The target was a response regulator from an unclassified Pseudanabaena, possibly a single domain of that protein.

Target sequence: MPTPEPSVKRLPIILVVEDAPDNLALIVQIFDGSGYIIQAVHDGIAAMTWLEQNLPDLILLDLSIPAMDGWEVARRVKADRRTADIPIVAITANAMLGDKEAAIAAGCNDYLPKPLDIEQLENRVKYWLSQKSSGDKATSKDLGS

Starting minibinder sequence: MRSQLYRLDLYKDGESIPVFSLEVLVPATPTADYKISKLARKFEKYYEELEGAKFHMKVIKQN

Here is the predicted structure of the unmutated complex.
Amino acid sequence: MPTPEPSVKRLPIILVVEDAPDNLALIVQIFDGSGYIIQAVHDGIAAMTWLEQNLPDLILLDLSIPAMDGWEVARRVKADRRTADIPIVAITANAMLGDKEAAIAAGCNDYLPKPLDIEQLENRVKYWLSQKSSGDKATSKDLGS
Amino acid sequence: MRSQLYRLDLYKDGESIPVFSLEVLVPATPTADYKISKLARKFEKYYEELEGAKFHMKVIKQN
Repeated sequence: MPTPEPSVKRLPIILVVEDAPDNLALIVQIFDGSGYIIQAVHDGIAAMTWLEQNLPDLILLDLSIPAMDGWEVARRVKADRRTADIPIVAITANAMLGDKEAAIAAGCNDYLPKPLDIEQLENRVKYWLSQKSSGDKATSKDLGS
Repeated sequence: MRSQLYRLDLYKDGESIPVFSLEVLVPATPTADYKISKLARKFEKYYEELEGAKFHMKVIKQN
């Protein structure tokens, strides 16, 4: 039975894992007014603790967080069937330090370098959220007529 | 497409040392300055509500 209830459709929840208060504030302000709920945590342990009780629609993951490194967070999320389908967009401080390779190995779906490009960040988040919310939508666009 | 780099320095009014400095990239299009100014105002309002003081953002376009 189709659900014609768009008014009960909740706002997307983005878990942001970022320990630097100024970088976190930047992300919050970029998405202010976008219709997303931003849930912030400051390290990998806090991220995993939050995920024990909650499911976000997308994770923005700074790879340089303390306590538990960012790729360990990504690996645990992708290994757990409850959270494995949640898109992870990694944020890297320096792509030349192997962070990209580690993020890919851990199963991150995407990555963005610092300094953040506002439009790239907005578009990547919108893209990954649209993939999750459009589960009945075919993504094949090679239908030549 | 080229991106334009901006530095954002947030000041509490009356102080000469910024609370923080950040770098962000915006696509180098005619709307870049508008987009960054809108972000800067959001920062000012956020910190004004958080701290109960006036703040201003200095936006520095980098070459």

All structures and binding outcomes described here were computed, and none was measured in an experiment.

## Candidate 1: Leu5 and Phe20

Leu5→Val/Phe20→Tyr gave a large predicted loss, and the starting design remained the baseline. Leu5, on the binder's first strand, had rested against target Pro115, which the shorter valine no longer touched consistently. On the second strand, Tyr20 met target Asp22 as phenylalanine had. Binder Lys42 gained a salt bridge to target Asp32, and binder Tyr46 shifted from target Gln29 to Ala25. The missing Pro115 contact was a plausible cause, but neither mutation was tested alone.

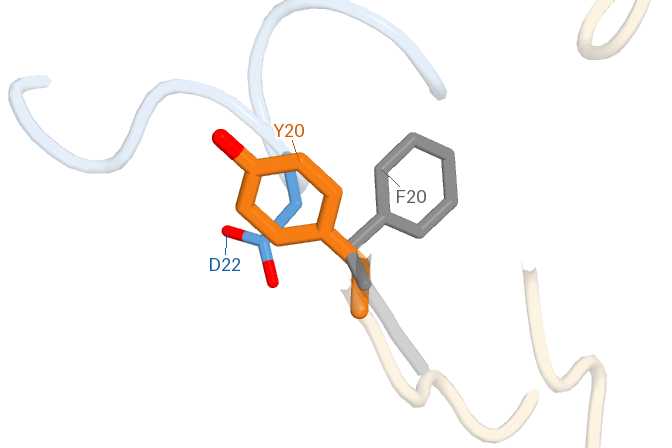
Phe20→Tyr is shown beside target Asp22, with the old side chain in gray, the new one in orange and the target in blue. Throughout, dashed lines are the polar contacts of just the one model drawn; the text counts only contacts that most of the models share.

## Candidate 2: Leu39

Leu39→Tyr was predicted to diminish binding and was not kept. From the binder's helix, leucine had packed against target Gln29 and Ile30. Tyrosine retained Ile30 and reached Ile118 but left Gln29, while binder Lys42 lost its hydrogen bond to the backbone of target Asp32. The larger ring may have disturbed the seating of the helix.

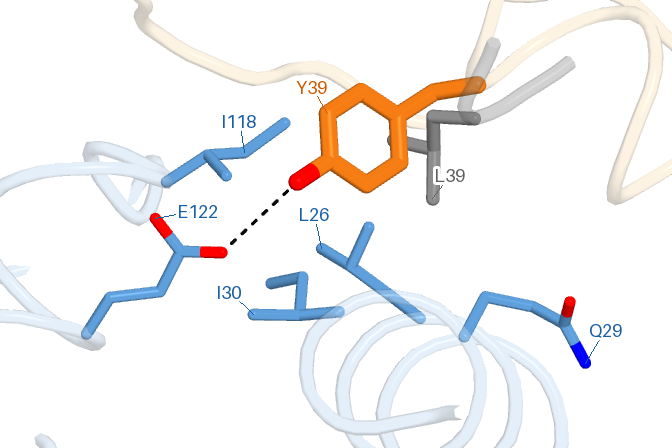
Leu39→Tyr is shown with target Leu26, Gln29, Ile30, Ile118 and Glu122.

## Candidate 3: Leu25

Leu25→Ala left predicted binding essentially unchanged, so the baseline stood. This second-strand residue formed backbone-to-backbone hydrogen bonds with target Leu116 and Ile118. Alanine preserved them and still touched target Asp117, giving up only the contact with Pro115. This suggested that the backbone mattered more here than leucine's hydrophobic bulk.

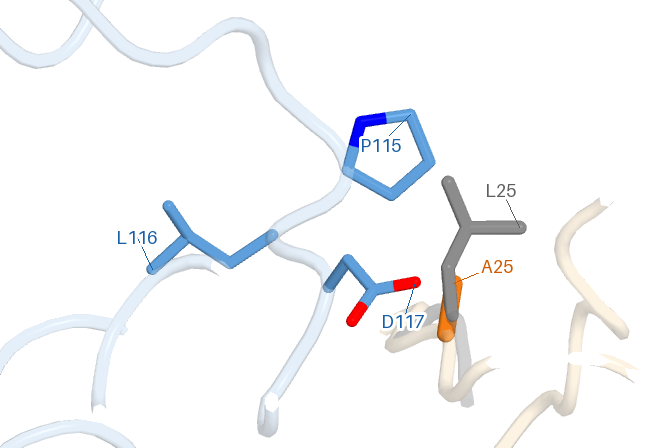
Leu25→Ala is shown with target Pro115, Leu116 and Asp117.

## Candidate 4: Glu23 and Phe43

For Glu23→Ser/Phe43→Tyr, the predicted effect was strongly negative, and both mutations were dropped. Glu23 on the second strand had lain against target Pro115, and Phe43 on the helix had covered target Ala25, Leu26 and Gln29. The candidate could not be placed reliably on the target, so its contacts were unknown. Serine may have been too short, or tyrosine's hydroxyl unwelcome on a largely nonpolar patch.

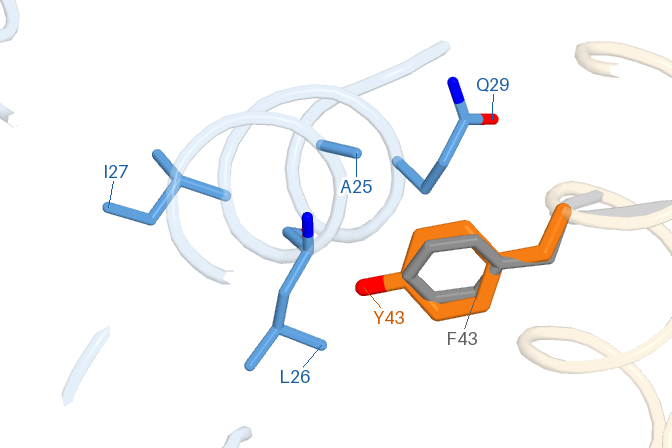
Phe43→Tyr is shown with target Ala25, Leu26, Ile27 and Gln29, with the candidate superimposed on the earlier design's pose.

## Candidate 5: Leu22 and Glu23

Leu22→Phe/Glu23→Leu produced a predicted loss and was set aside. Leu22, on the second strand, had fitted against target Asp22, Asn23 and Leu26, whereas phenylalanine touched only Leu26. Leu23 maintained the glutamate's contact with target Pro115. The contacts pointed to a poor fit of the ring at position 22, although this pair could not establish that.

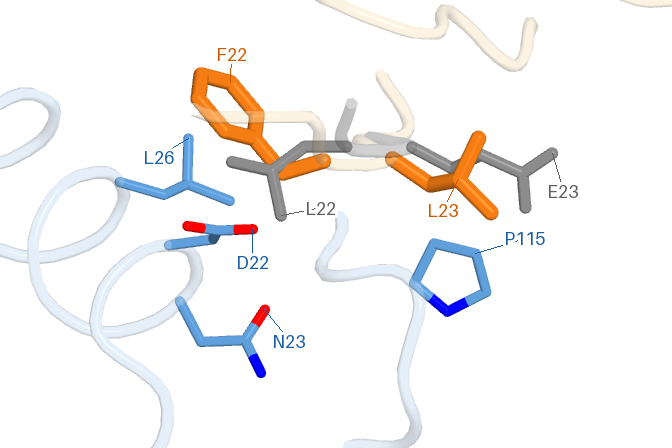
Leu22→Phe/Glu23→Leu is shown with target Asp22, Asn23, Leu26 and Pro115.

## Candidate 6: Leu25

Leu25→Pro was predicted to diminish binding sharply and was discarded. No dependable model of the complex emerged. Proline lacks a backbone amide hydrogen and restricts strand geometry, so it probably disrupted the pairing with target Leu116 and Ile118. That would explain why alanine was tolerated here and proline was not.

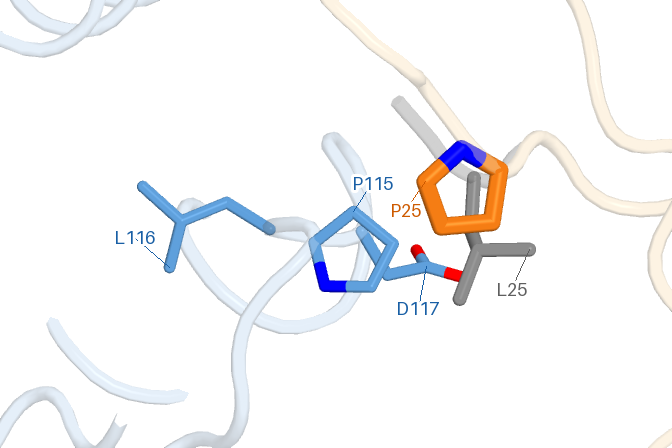
Leu25→Pro is shown with target Pro115, Leu116 and Asp117.

## Candidate 7: Lys42

Lys42→Gln had a neutral predicted effect, and lysine stayed. On the binder's helix, it had packed against target Gln29 and hydrogen-bonded to the backbones of Gln29 and Asp32. Glutamine kept only the bond to Gln29. Neither the positive charge nor the other contacts appeared essential.

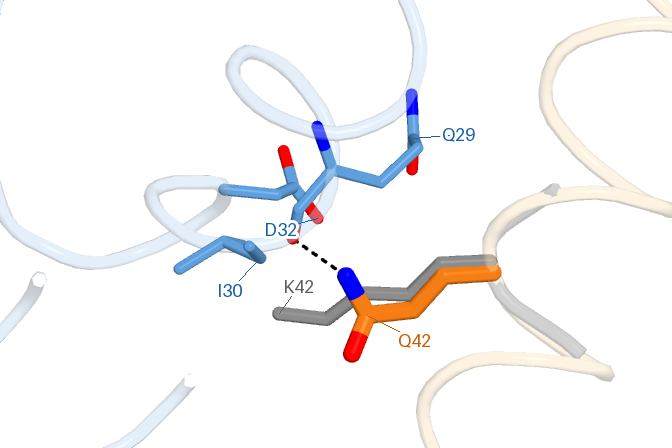
Lys42→Gln is shown with target Gln29, Ile30 and Asp32.

## Candidate 8: Leu39 and Tyr47

With Leu39→Tyr/Tyr47→Phe came a predicted loss, leaving the baseline in place. Tyr39 again exchanged target Gln29 for Ile118 while holding Ile30, and this time it also hydrogen-bonded to Glu122. Farther along the helix, Phe47 packed against target Ala25, which tyrosine had only grazed. These additions did not rescue Tyr39, the likely liability given its result alone.

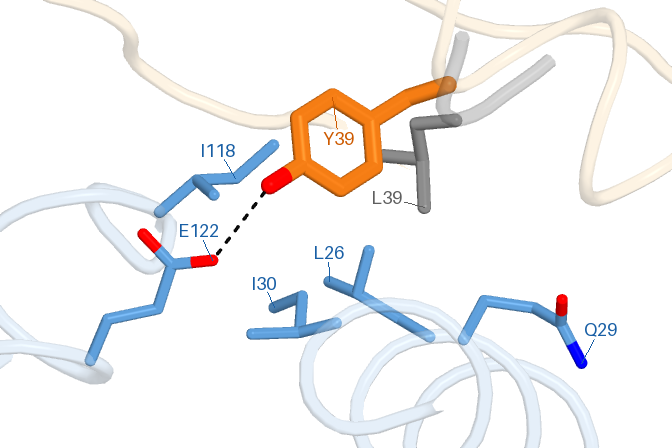
Leu39→Tyr is shown with target Leu26, Gln29, Ile30, Ile118 and Glu122.

## Candidate 9: Phe20

The predicted effect of Phe20→Pro was negative, and phenylalanine was retained. Both residues touched target Asp22, so the contacts did not explain the result. Proline may have strained the binder's second strand or offered less surface than the aromatic ring.

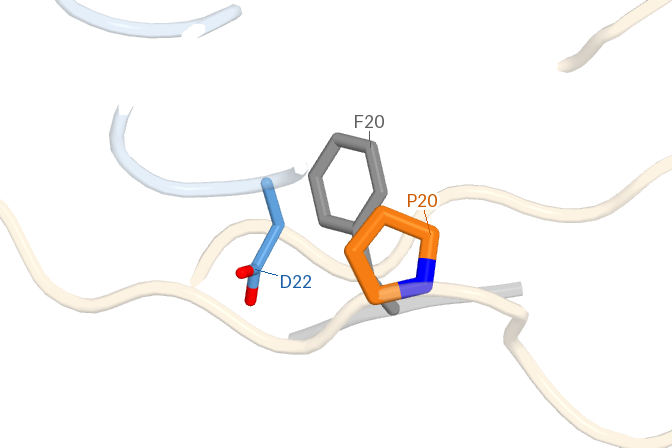
Phe20→Pro is shown beside target Asp22.

## Candidate 10: Ser3 and Leu25

Ser3→Arg/Leu25→Arg yielded a predicted gain and became the baseline. On the first strand, Ser3 had hydrogen-bonded to target Asp117. Arg3 packed against that residue and formed salt bridges with both it and Glu119. Arg25 preserved the backbone pairing with target Leu116 and Ile118 and the contact with Asp117, and replaced leucine's packing on Pro115 with a hydrogen bond to its backbone. Long, positive side chains plausibly suited this acidic stretch, though each arginine's share was unresolved.

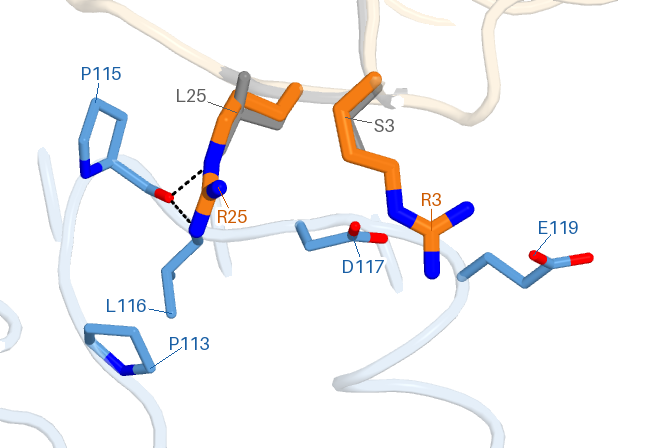
Ser3→Arg/Leu25→Arg is shown with target Pro113, Pro115, Leu116, Asp117 and Glu119.

## Candidate 11: Val26

Val26→Thr made no appreciable difference to predicted binding and was not adopted. Valine, on the second strand, had packed against target Ile118. The similarly shaped but more polar threonine merely brushed target Asp117 and Glu119. Binder Lys35 gained a salt bridge to Glu119, which may have offset the lost hydrophobic contact.

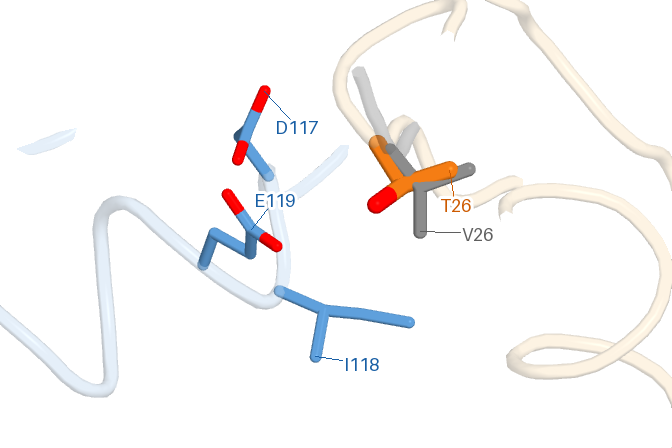
Val26→Thr is shown with target Asp117, Ile118 and Glu119.

## Candidate 12: Leu22 and Tyr46

Predicted binding held steady with Leu22→Val/Tyr46→Phe, and the baseline was unchanged. Val22 touched target Asp22 and Leu26, just as leucine did in this baseline. On the helix, Phe46 kept tyrosine's contact with target Gln29. Binder Ser21 gained a backbone hydrogen bond to target Asp22, while binder Tyr47 came away from target Ala25. A smaller aliphatic residue at 22 and removal of the hydroxyl at 46 thus seemed tolerable, at least together.

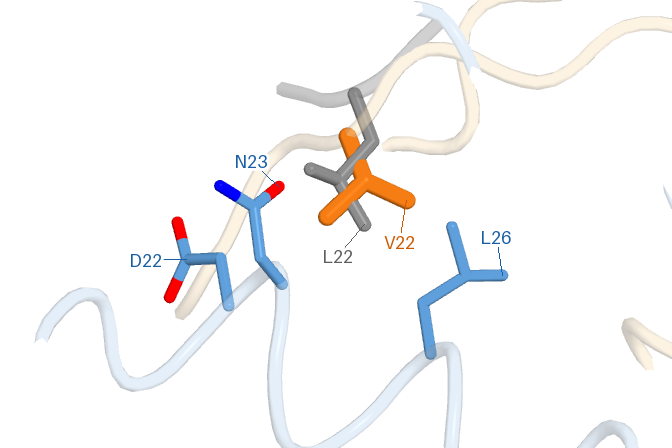
Leu22→Val is shown with target Asp22, Asn23 and Leu26.

## Candidate 13: Pro27 and Phe43

Pro27→Arg/Phe43→Ile was predicted to boost binding, and both mutations joined the baseline. Pro27, on the second strand, had packed against target Glu119. Arg27 instead hydrogen-bonded to it through its own backbone, which carries the amide hydrogen that proline lacks. Ile43 kept target Leu26 and Gln29 but released Ala25.

Contacts shifted along the binder's helix as well. Lys35 formed a salt bridge with target Glu119, Leu39 reached target Leu26, and Tyr46 left target Gln29. Lys42 traded its hydrogen bonds to the target backbone for a salt bridge with Asp32. The smaller isoleucine may have let the helix settle differently, but the gain could be credited only to the pair.

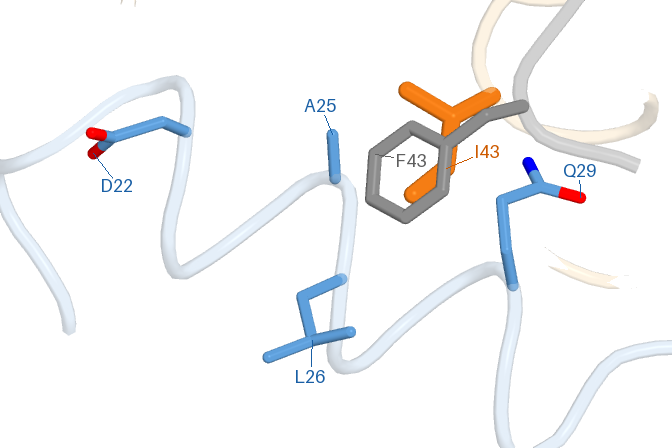
Phe43→Ile is shown with target Asp22, Ala25, Leu26 and Gln29.

## Candidate 14: Glu23

Glu23→Met brought neither a predicted gain nor a loss, so glutamate stayed. Methionine lay against target Pro115 as glutamate had, while binder Val26 lost contact with target Ile118. The Pro115 contact apparently did not require a negative charge.

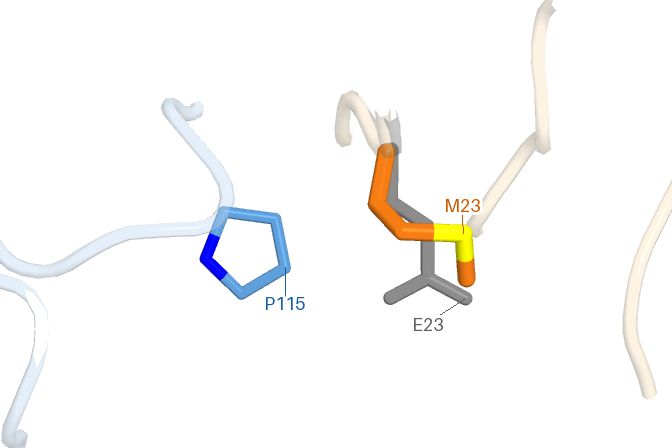
Glu23→Met is shown beside target Pro115.

## Candidate 15: Tyr47

Tyr47→Trp had a positive predicted effect and was carried forward. Tyrosine at this helix position had touched only target Ala25. Tryptophan kept that contact and extended over target Pro21 and Asp22. Its broad indole ring probably covered more of the target helix, with proline and alanine offering suitable nonpolar surfaces.

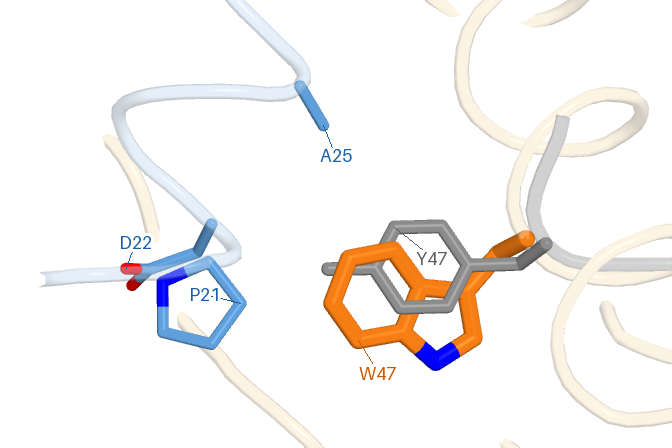
Tyr47→Trp is shown with target Pro21, Asp22 and Ala25.

## Candidate 16: Leu22

Leu22→Phe resulted in a large predicted loss and was not kept. Phenylalanine still touched target Asp22 and Leu26 but lost Asn23, and binder Trp47 lost target Ala25. Since valine had been tolerated without touching Asn23, the ring's bulk seemed the likelier problem, perhaps by disturbing nearby packing. This also supported suspicion of Phe22 in candidate 5.

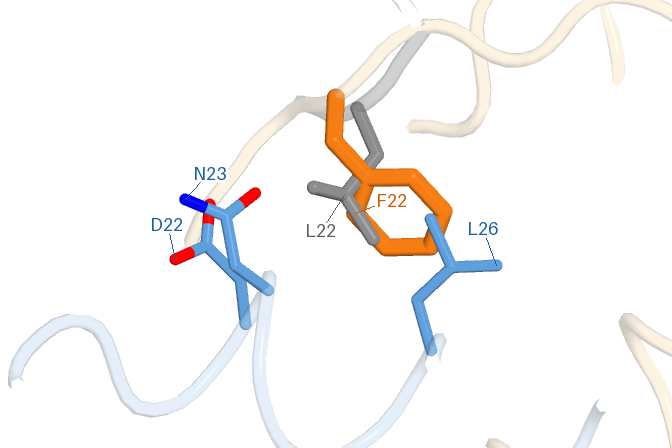
Leu22→Phe is shown with target Asp22, Asn23 and Leu26.

## The resulting design

Candidate 15 was the best overall, carrying Ser3→Arg/Leu25→Arg/Pro27→Arg/Phe43→Ile/Tyr47→Trp. It showed a large predicted gain over the starting design, and its interface was modelled with confidence.

Final sequence: MRRQLYRLDLYKDGESIPVFSLEVRVRATPTADYKISKLARKIEKYWEELEGAKFHMKVIKQN

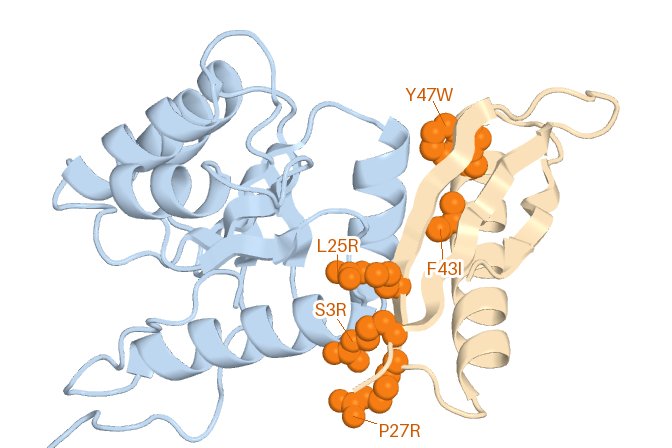
The final complex is shown with the target in pale blue, the binder in pale orange and the side chains that differ from the start as orange spheres.

## What the target wanted

The predictions favored a binder strand paired with the backbone of target Leu116 and Ile118 through position 25, with positive residues nearby. In the final model, binder Arg3 and Lys35 formed salt bridges with target Asp117 and Glu119, respectively, while Arg25 bonded to the backbone of target Pro115 and Arg27 used its own backbone to reach Glu119. Binder Leu5 and Glu23 lay against Pro115, and Val24 and Val26 against Ile118.

Along the target helix from Pro21 to Ile30, the predictions favored hydrophobic side chains of the appropriate size: aliphatic residues at binder positions 22, 39 and 43 around target Leu26, phenylalanine at 20 beside Asp22, and tryptophan at 47 over Pro21, Asp22 and Ala25. Binder positions 23, 26, 42 and 46 each tolerated a substitution.

The predictions argued against proline at binder positions 20 and 25, phenylalanine at 22 and tyrosine at 39. Leu5→Val/Phe20→Tyr and Glu23→Ser/Phe43→Tyr were also strongly disfavored, though only as pairs.